# Varying a minibinder against an archaeal nucleotidyltransferase domain

Our target was the polymerase beta nucleotidyltransferase domain-containing protein from Archaea.

Target sequence: MIRKLFNKEFPIKKTSMIKPKNIDINQKENIQKKLINILKNENNILFSYLHGSFLKEVFRDIDLGIFLDINLSKKKVLTYEISLEEKLSEVIPFPCDVRVINNAPLSFKFSVIKNGIILFSKDESKRSDFESLTFVKYHDFDFYRNRYLREAIGIKI

Starting binder: MSIEDVFREFLDKDDDVEAIEKVKEVMPEAYEFLKEFIIEVKKAGLTKREKKVFILKLLNILDQ

In silico complex, binder last:
């Protein structure tokens, strides 16, 4: 079943070769301004992060973390992400990957906050609460995970 | 853990093996389904966006 549906959706098997890009700082700043403008005009986006390889010298795509002021079902979150990526593709000349972070896994949220940058915020109080809760939960999780790994590795080795 | 959760875990992880092993532990019936899905995705070299579109189509079919 899955193989037949897959072959129908992607009838030509190919390796999609997205070349890494290295663009100068002025071009990156211009892209960031365009991202902010588009994302700010979305009614339900409270704040957004830029993360991933775009923050480094070489990148293949632009990773965006989006926090919404509404609660969407898991399927509707996926639909929203796809729709927003399509809208961005009309203006942004690089592939954009949109991730709604409201209920993303804890380690993912921590990584976005720790390693990303804020693009914009309409509500700094809610953004601060989001970051604080994520850090508190992550430090509790990380403490127990690291203790387990040390004990398990030491015992078995 | 729902099938949507399984697909989302796959999209969020860079290491498909980690995602599969967790699904195998928690939801063994989804493991066989996810394993077939991952094999086809790796063969085709789909972008993350293409994976999202395919997953949405699968979810729509499963809701029928």
């Amino acid at each position: 079943m899955i193989r037949k549906l897959f072959n129908k959706e992607f009838p030509i098997k190919k390796t999609s070769m997205i070349k890494p890009k290295n663009i100068d700082i002025n071009q990156k700043e211009n892209i960031q301004k365009k991202l902010i403008n588009i994302l700010k005009n979305e009614n339900n986006i409270l704040f957004s992060y830029l993360h991933g390889s775009f923050l480094k010298e070489v990148f293949r795509d632009i990773d965006l973390g989006i926090f919404l002021d509404i609660n969407l079902s898991k399927k509707k979150v996926l639909t929203y992400e796809i729709s927003l990526e399509e809208k961005l593709s009309e203006v942004i000349p690089f592939p954009c990957d949109v991730r709604v972070i409201n209920n993303a896994p804890l380690s993912f949220k921590f990584s976005v906050i720790k390693n990303g940058i804020i693009l914009f915020s309409k509500d700094e109080s809610k953004r601060s609460d989001f970051e604080s809760l994520t850090f508190v939960k992550y430090h509790d999780f990380d403490f127990y995970r690291n203790r387990y790994l040390r004990e398990a590795i030491g015992i078995k080795i | 853990m729902s099938i949507e959760d399984v697909f989302r875990e796959f999209l969020d992880k860079d290491d498909d093996v980690e995602a599969i092993e967790k699904v195998k532990e928690v939801m063994p019936e989804a493991y066989e389904f996810l394993k077939e899905f991952i094999i086809e995705v790796k063969k085709a070299g789909l972008t993350k966006r293409e994976k999202k579109v395919f997953i949405l189509k699968l979810l729509n079919i499963l809701d029928q």

Every structure and outcome here was computed, so each verdict reflects a predicted interface and not a bench measurement.

## 1. Arg49→Ser + Leu58→Ile

When Arg49→Ser + Leu58→Ile went into the binder, predicted affinity rose sharply. Both positions lay in the binder's fourth helix. Arg49 had formed salt bridges with target Glu85 and Glu86 and a hydrogen bond to the backbone of Ile82, whereas serine simply hydrogen-bonded to Glu85. Leu58 had rested against target Leu5, but isoleucine found no lasting partner.

Notice that the design improved while giving up contacts. Perhaps the helix seated more comfortably, though we could not credit either mutation alone. This variant became the working design.

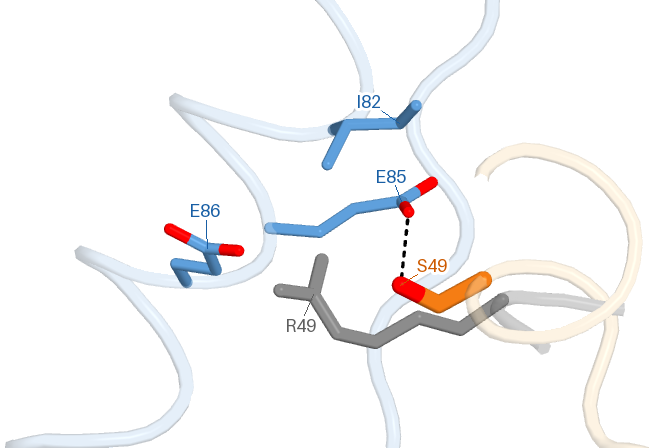
Arg49→Ser beside target Ile82, Glu85 and Glu86, with the old side chain in gray, the new one in orange and target residues in blue. Each close-up shows one of several predicted models, with close polar atoms joined by dashes; the text counts only contacts that most of the models share.

## 2. Phe54→Glu

Carrying Phe54→Glu, the modelled complex appeared more stable than the working design. From the fourth helix, phenylalanine had leaned on target Phe6 and Phe10. Glutamate lay against target Ile12 instead, while binder Leu46 also reached Ile12 and binder Glu50 gained a hydrogen bond to target Thr15.

Removing the bulky ring may have let this target loop settle against the binder. The working design now held all three mutations.

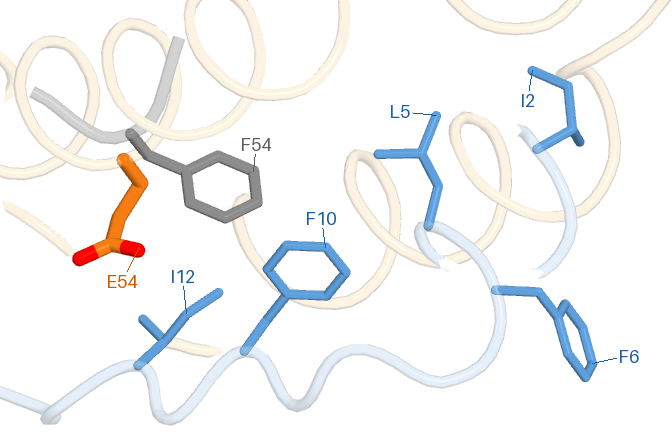
Phe54→Glu with target Ile2, Leu5, Phe6, Phe10 and Ile12.

## 3. Asn60→Asp

Following Asn60→Asp, the binder was expected to hold the target about as tightly as the working design did. Near the end of the fourth helix, a hydrogen bond to target Lys75 became a salt bridge, and binder Phe37 picked up target Phe10. Binder Asp63 already paired with that lysine, so a second negative charge may have added little. The mutation was not kept.

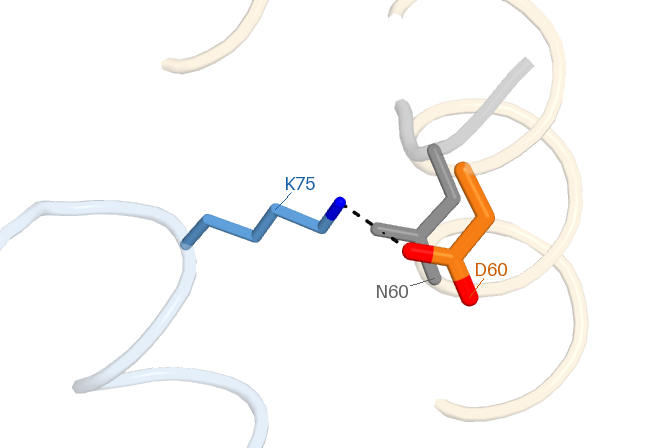
Asn60→Asp next to target Lys75.

## 4. Glu29→Ile

With Glu29→Ile, the binder was predicted to bind far worse than the working design. Position 29 sat in a binder loop, and neither side chain held a steady contact with the target, so the contacts offered no explanation. An effect on the loop's shape was one possibility. Glu29 stayed.

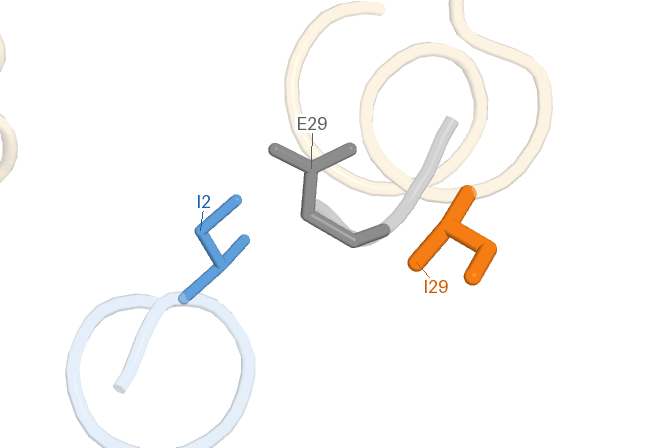
Glu29→Ile, shown with target Ile2.

## 5. Ser49→Arg + Asp63→Gln

Putting in Ser49→Arg + Asp63→Gln lowered the computed affinity. The restored arginine lay against target Glu85 without serine's hydrogen bond. At the binder's far end, the salt bridge from Asp63 to target Lys75 became a hydrogen bond, and binder Lys52 also lost its packing against target Glu81. Weaker polar pairing at either mutated site could have been responsible, and both mutations were dropped.

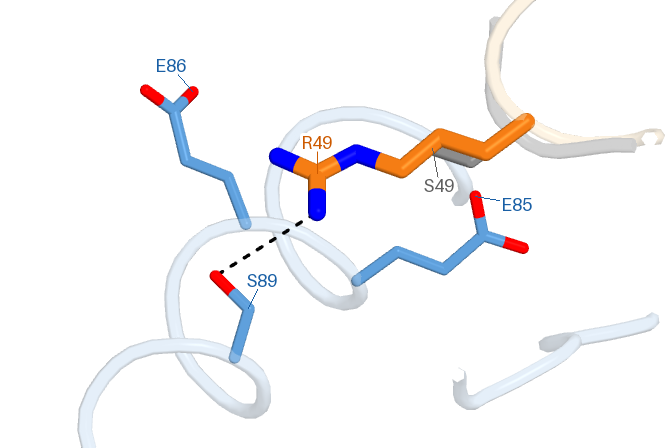
Ser49→Arg with target Glu85, Glu86 and Ser89.

## 6. Asp12→Gln + Asp63→Ala

With Asp12→Gln + Asp63→Ala, the predicted complex looked much less stable than the working design. Asp12, in the binder's first helix, had paired with target Arg99, but glutamine only grazed Arg99 and Phe108. Alanine at 63 let go of target Lys75, and binder Lys52 again lost its packing against target Glu81.

Removing two salt bridges was a plausible cause, although we could not divide the cost between them. Both aspartates stayed.

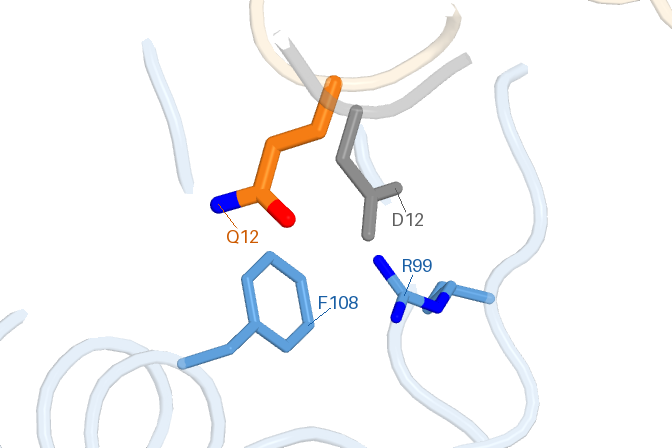
Asp12→Gln with target Arg99 and Phe108.

## 7. Lys52→His

After Lys52→His, the binder was expected to grip the target far less tightly. Consider what this fourth-helix lysine had been doing. It lay along target Leu78 and Ile82, formed salt bridges with Glu81, Glu85 and Asp97, and hydrogen-bonded to the backbone of Val98.

Histidine kept some packing and bonded to the backbone of target Leu78, but the salt bridges vanished. Shorter and mostly uncharged, it probably could not satisfy that acidic cluster. Lys52 was retained.

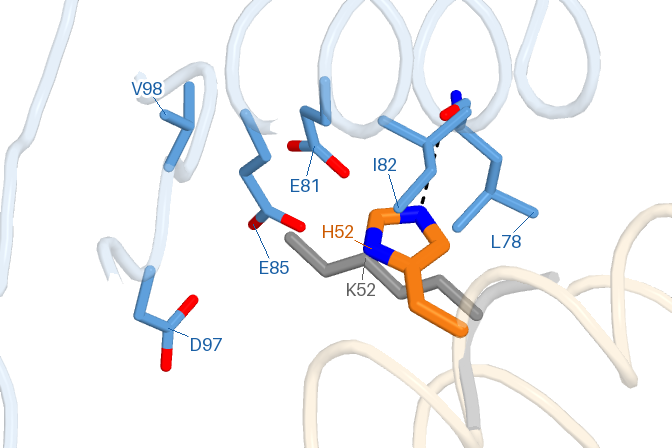
Lys52→His among target Leu78, Glu81, Ile82, Glu85, Asp97 and Val98.

## 8. Glu29→Gly

Carrying Glu29→Gly, the binder bound far worse than the working design in the prediction. Again, neither residue had a lasting target partner to explain the drop. Since flexible glycine and branched isoleucine both fared badly, glutamate may have contributed through its charge or by supporting the binder's loop. It remained in place.

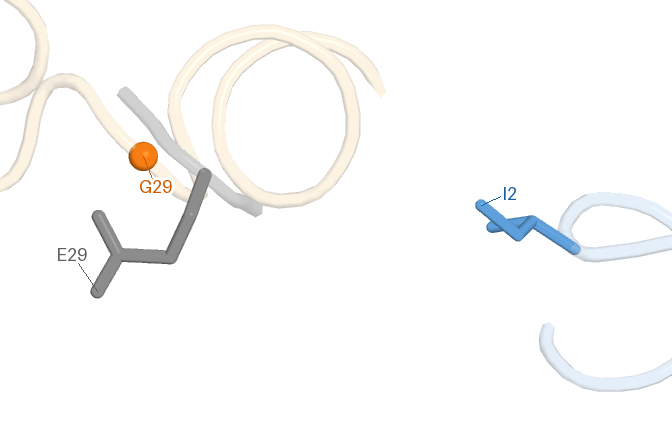
Glu29→Gly, shown with target Ile2.

## 9. Ser2→Asp + Val41→Leu

When Ser2→Asp + Val41→Leu went in, predicted affinity held about level. Near the binder's amino terminus, aspartate turned a glancing contact with target Lys74 into a salt bridge. In the third helix, leucine lost valine's faint touch on target Ile12. The contacts of binder Glu50 with target Thr15 and binder Glu54 with Ile12 also disappeared.

A gain and a loss may have cancelled, or neither mattered much. The working design was unchanged.

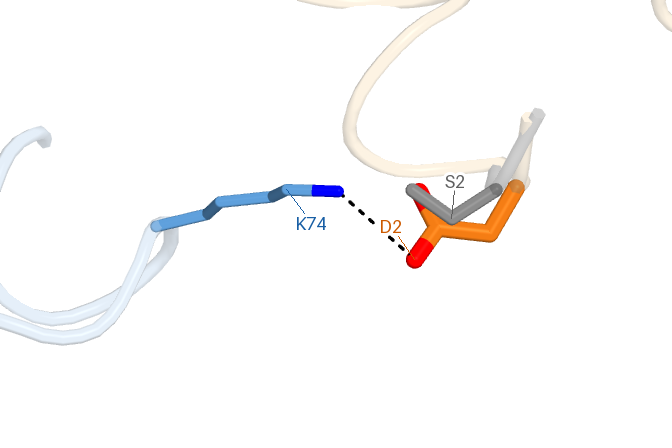
Ser2→Asp next to target Lys74.

## 10. Phe33→Tyr + Ile61→Phe

Bearing Phe33→Tyr + Ile61→Phe, the modelled complex appeared about as stable as the working design. In the third helix, tyrosine kept the contact with target Phe6 and traded Leu5 for Ile2. In the fourth, phenylalanine covered target Leu5 just as isoleucine had. This hydrophobic patch seemed to accept the larger side chains without rewarding them, and neither was adopted.

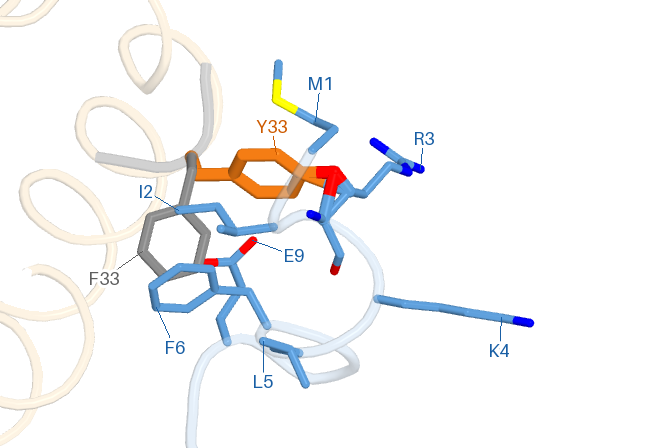
Phe33→Tyr with the target's amino-terminal residues, including Ile2, Leu5 and Phe6.

## 11. Asp12→Gln + Val41→Phe

Following Asp12→Gln + Val41→Phe, the binder was predicted to bind much less tightly. Glutamine lost the salt bridge to target Arg99, and phenylalanine made no stable target contact. Binder Glu50 and Glu54 released target Thr15 and Ile12, and binder Lys52 stopped packing against target Glu81.

Those loop contacts had also gone in variant 9 at no net cost, whereas both variants with Asp12→Gln fell steeply. That cast suspicion on the missing aspartate, though it was never changed alone. The pair was discarded.

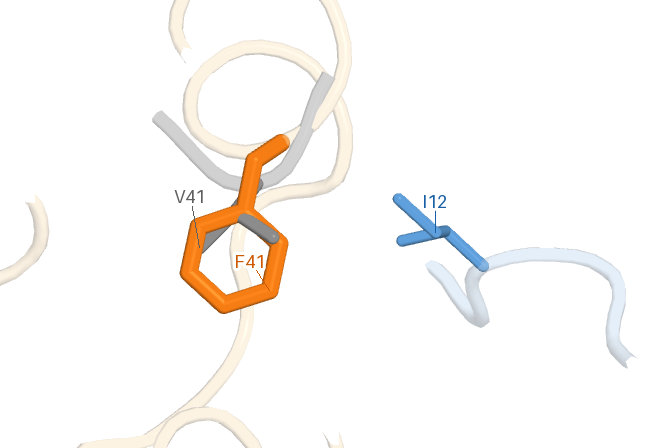
Val41→Phe, shown with target Ile12.

## 12. Gly45→Ile + Val53→Trp

With Gly45→Ile + Val53→Trp, computed binding was far worse than for the working design. Gly45, in the loop before the fourth helix, had brushed target Thr15, and Val53 had sat against target Ile82. The variant could not be placed reliably, so its contacts were unknown. Isoleucine may have strained the turn, or tryptophan may have crowded the target helix. Neither was kept.

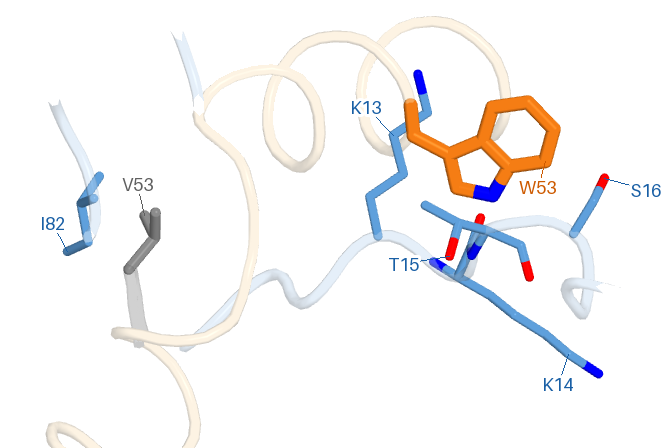
Val53→Trp, overlaid on the working design's pose, with target Lys13, Lys14, Thr15, Ser16 and Ile82.

## 13. Ala30→Trp + Lys52→Tyr

Once Ala30→Trp + Lys52→Tyr entered the binder, predicted affinity fell steeply. Ala30 had been a loop residue with no steady target partner, and the variant gave no trustworthy pose to inspect. Losing lysine's positive charge would fit the histidine result, but a bulky tryptophan in the loop could also have hurt. The working design stood.

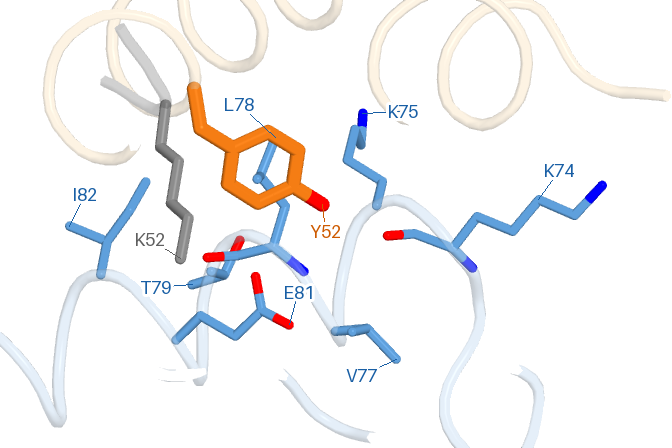
Lys52→Tyr, overlaid on the working design's pose, with target residues including Leu78, Glu81 and Ile82.

## 14. Lys52→Glu + Ile58→Leu

Carrying Lys52→Glu + Ile58→Leu, the complex was computed to be far less stable than the working design. Its pose was again uncertain. Position 58, which had no lasting target contact, merely returned to its starting residue. The likelier culprit was the charge reversal at 52, which would put an acid among target Glu81, Glu85 and Asp97. Both mutations were set aside.

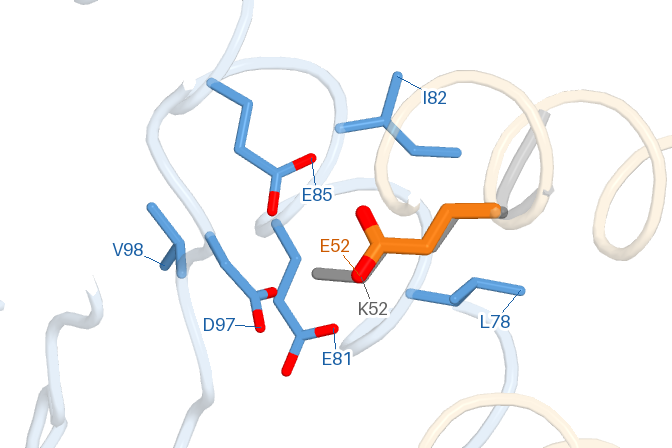
Lys52→Glu, overlaid on the working design's pose, with target residues including Glu81, Glu85 and Asp97.

## 15. Leu56→Gln + Ile58→Val

After Leu56→Gln + Ile58→Val, the binder was expected to hold on much less tightly. Leu56 had nestled among target Lys75, Thr79 and Ile82. Glutamine hydrogen-bonded to Thr79 and still met Ile82, but left Lys75. Val58 only skimmed target Phe10, and binder Leu46 lost target Ile12.

The new hydrogen bond may have been poor compensation for leucine's hydrophobic fit, though valine's share was unknown. The variant was not carried forward.

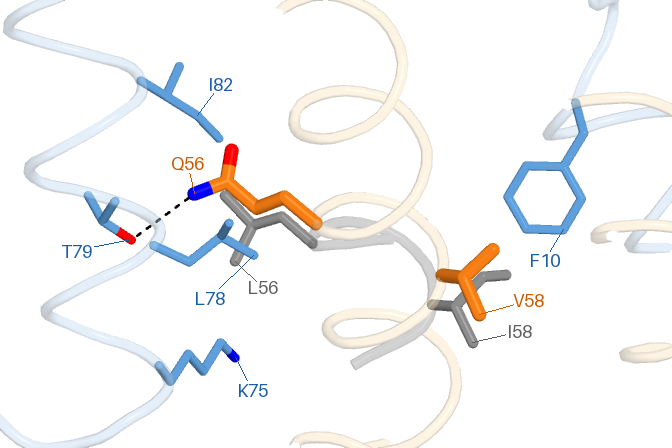
Leu56→Gln + Ile58→Val with target Phe10, Lys75, Leu78, Thr79 and Ile82.

## 16. Ala44→Leu

With Ala44→Leu, the binder was predicted to bind worse than the working design. At the end of the third helix, alanine had tucked against target Ile12, and the larger leucine failed to keep that contact. There may have been room for little more than a methyl group. Ala44 stayed.

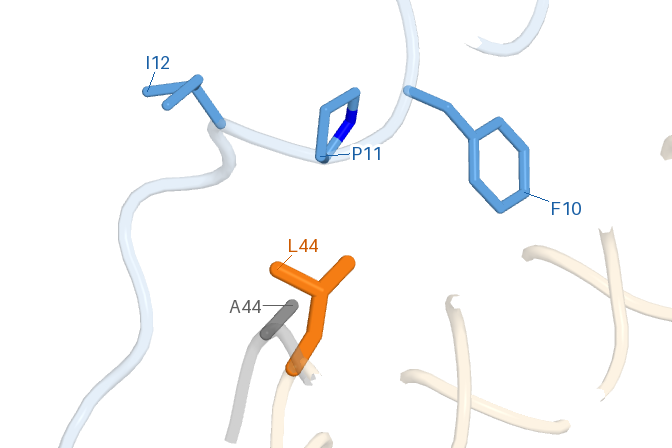
Ala44→Leu with target Phe10, Pro11 and Ile12.

## 17. Ala44→Trp

When Ala44→Trp went into the binder, modelled affinity dropped sharply. Tryptophan did reach target Phe10 and Ile12, and binder Glu54 gained Phe10. But binder Phe33, Leu46 and Glu50 lost their respective contacts with target Phe6, Ile12 and Thr15. As with leucine, extra bulk seemed to disturb the fit, and the mutation was rejected.

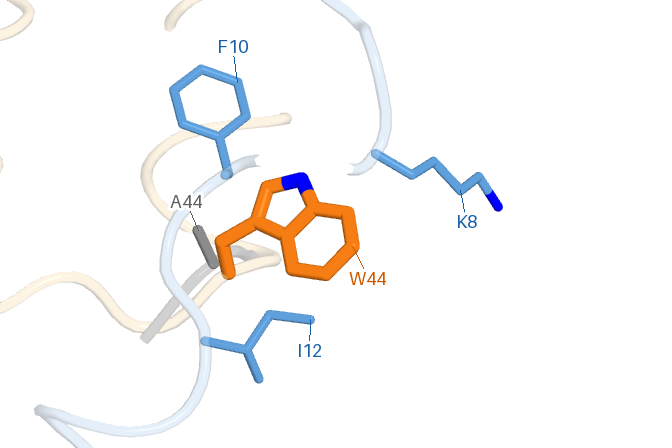
Ala44→Trp, with the earlier binder overlaid on the new pose, beside target Lys8, Phe10 and Ile12.

## What the predictions favored

The best design overall was variant 2, carrying Arg49→Ser + Phe54→Glu + Leu58→Ile. It was predicted to bind far better than the start, with a confidently modelled interface.

Final binder: MSIEDVFREFLDKDDDVEAIEKVKEVMPEAYEFLKEFIIEVKKAGLTKSEKKVEILKILNILDQ

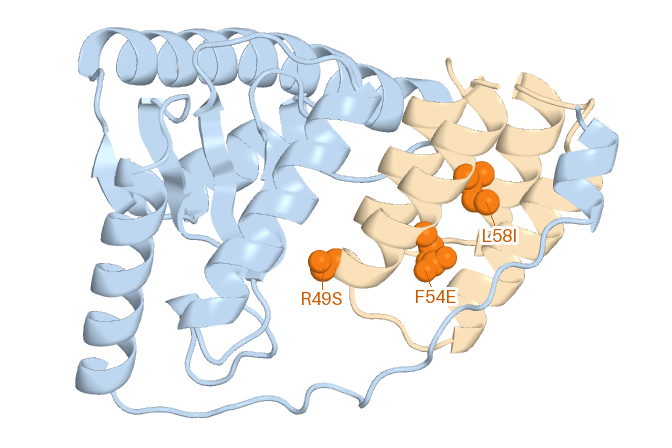
The whole final complex, with the target in pale blue, the binder in pale orange and side chains that differ from the start as orange spheres.

So what did this target want? The predictions favored a lysine at binder position 52, reaching target Glu81, Glu85 and Asp97, with aliphatic Val53, Ile55 and Leu56 covering the target helix around Leu78 and Ile82. They also appeared to favor acids at binder positions 12 and 63, opposite target Arg99 and Lys75, although that evidence, like the case for serine at 49, came from paired mutations.

Near target Ile12, the preferred binder residues were a small alanine at 44 and glutamate over phenylalanine at 54. Binder positions 33 and 61 tolerated aromatic swaps against the target's amino-terminal patch. The changes to avoid were removing the positive charge at 52, enlarging 44 and replacing Glu29 despite its lack of contacts. Less certainly, the predictions also disfavored bulk at 45 or 53 and a polar side chain at 56.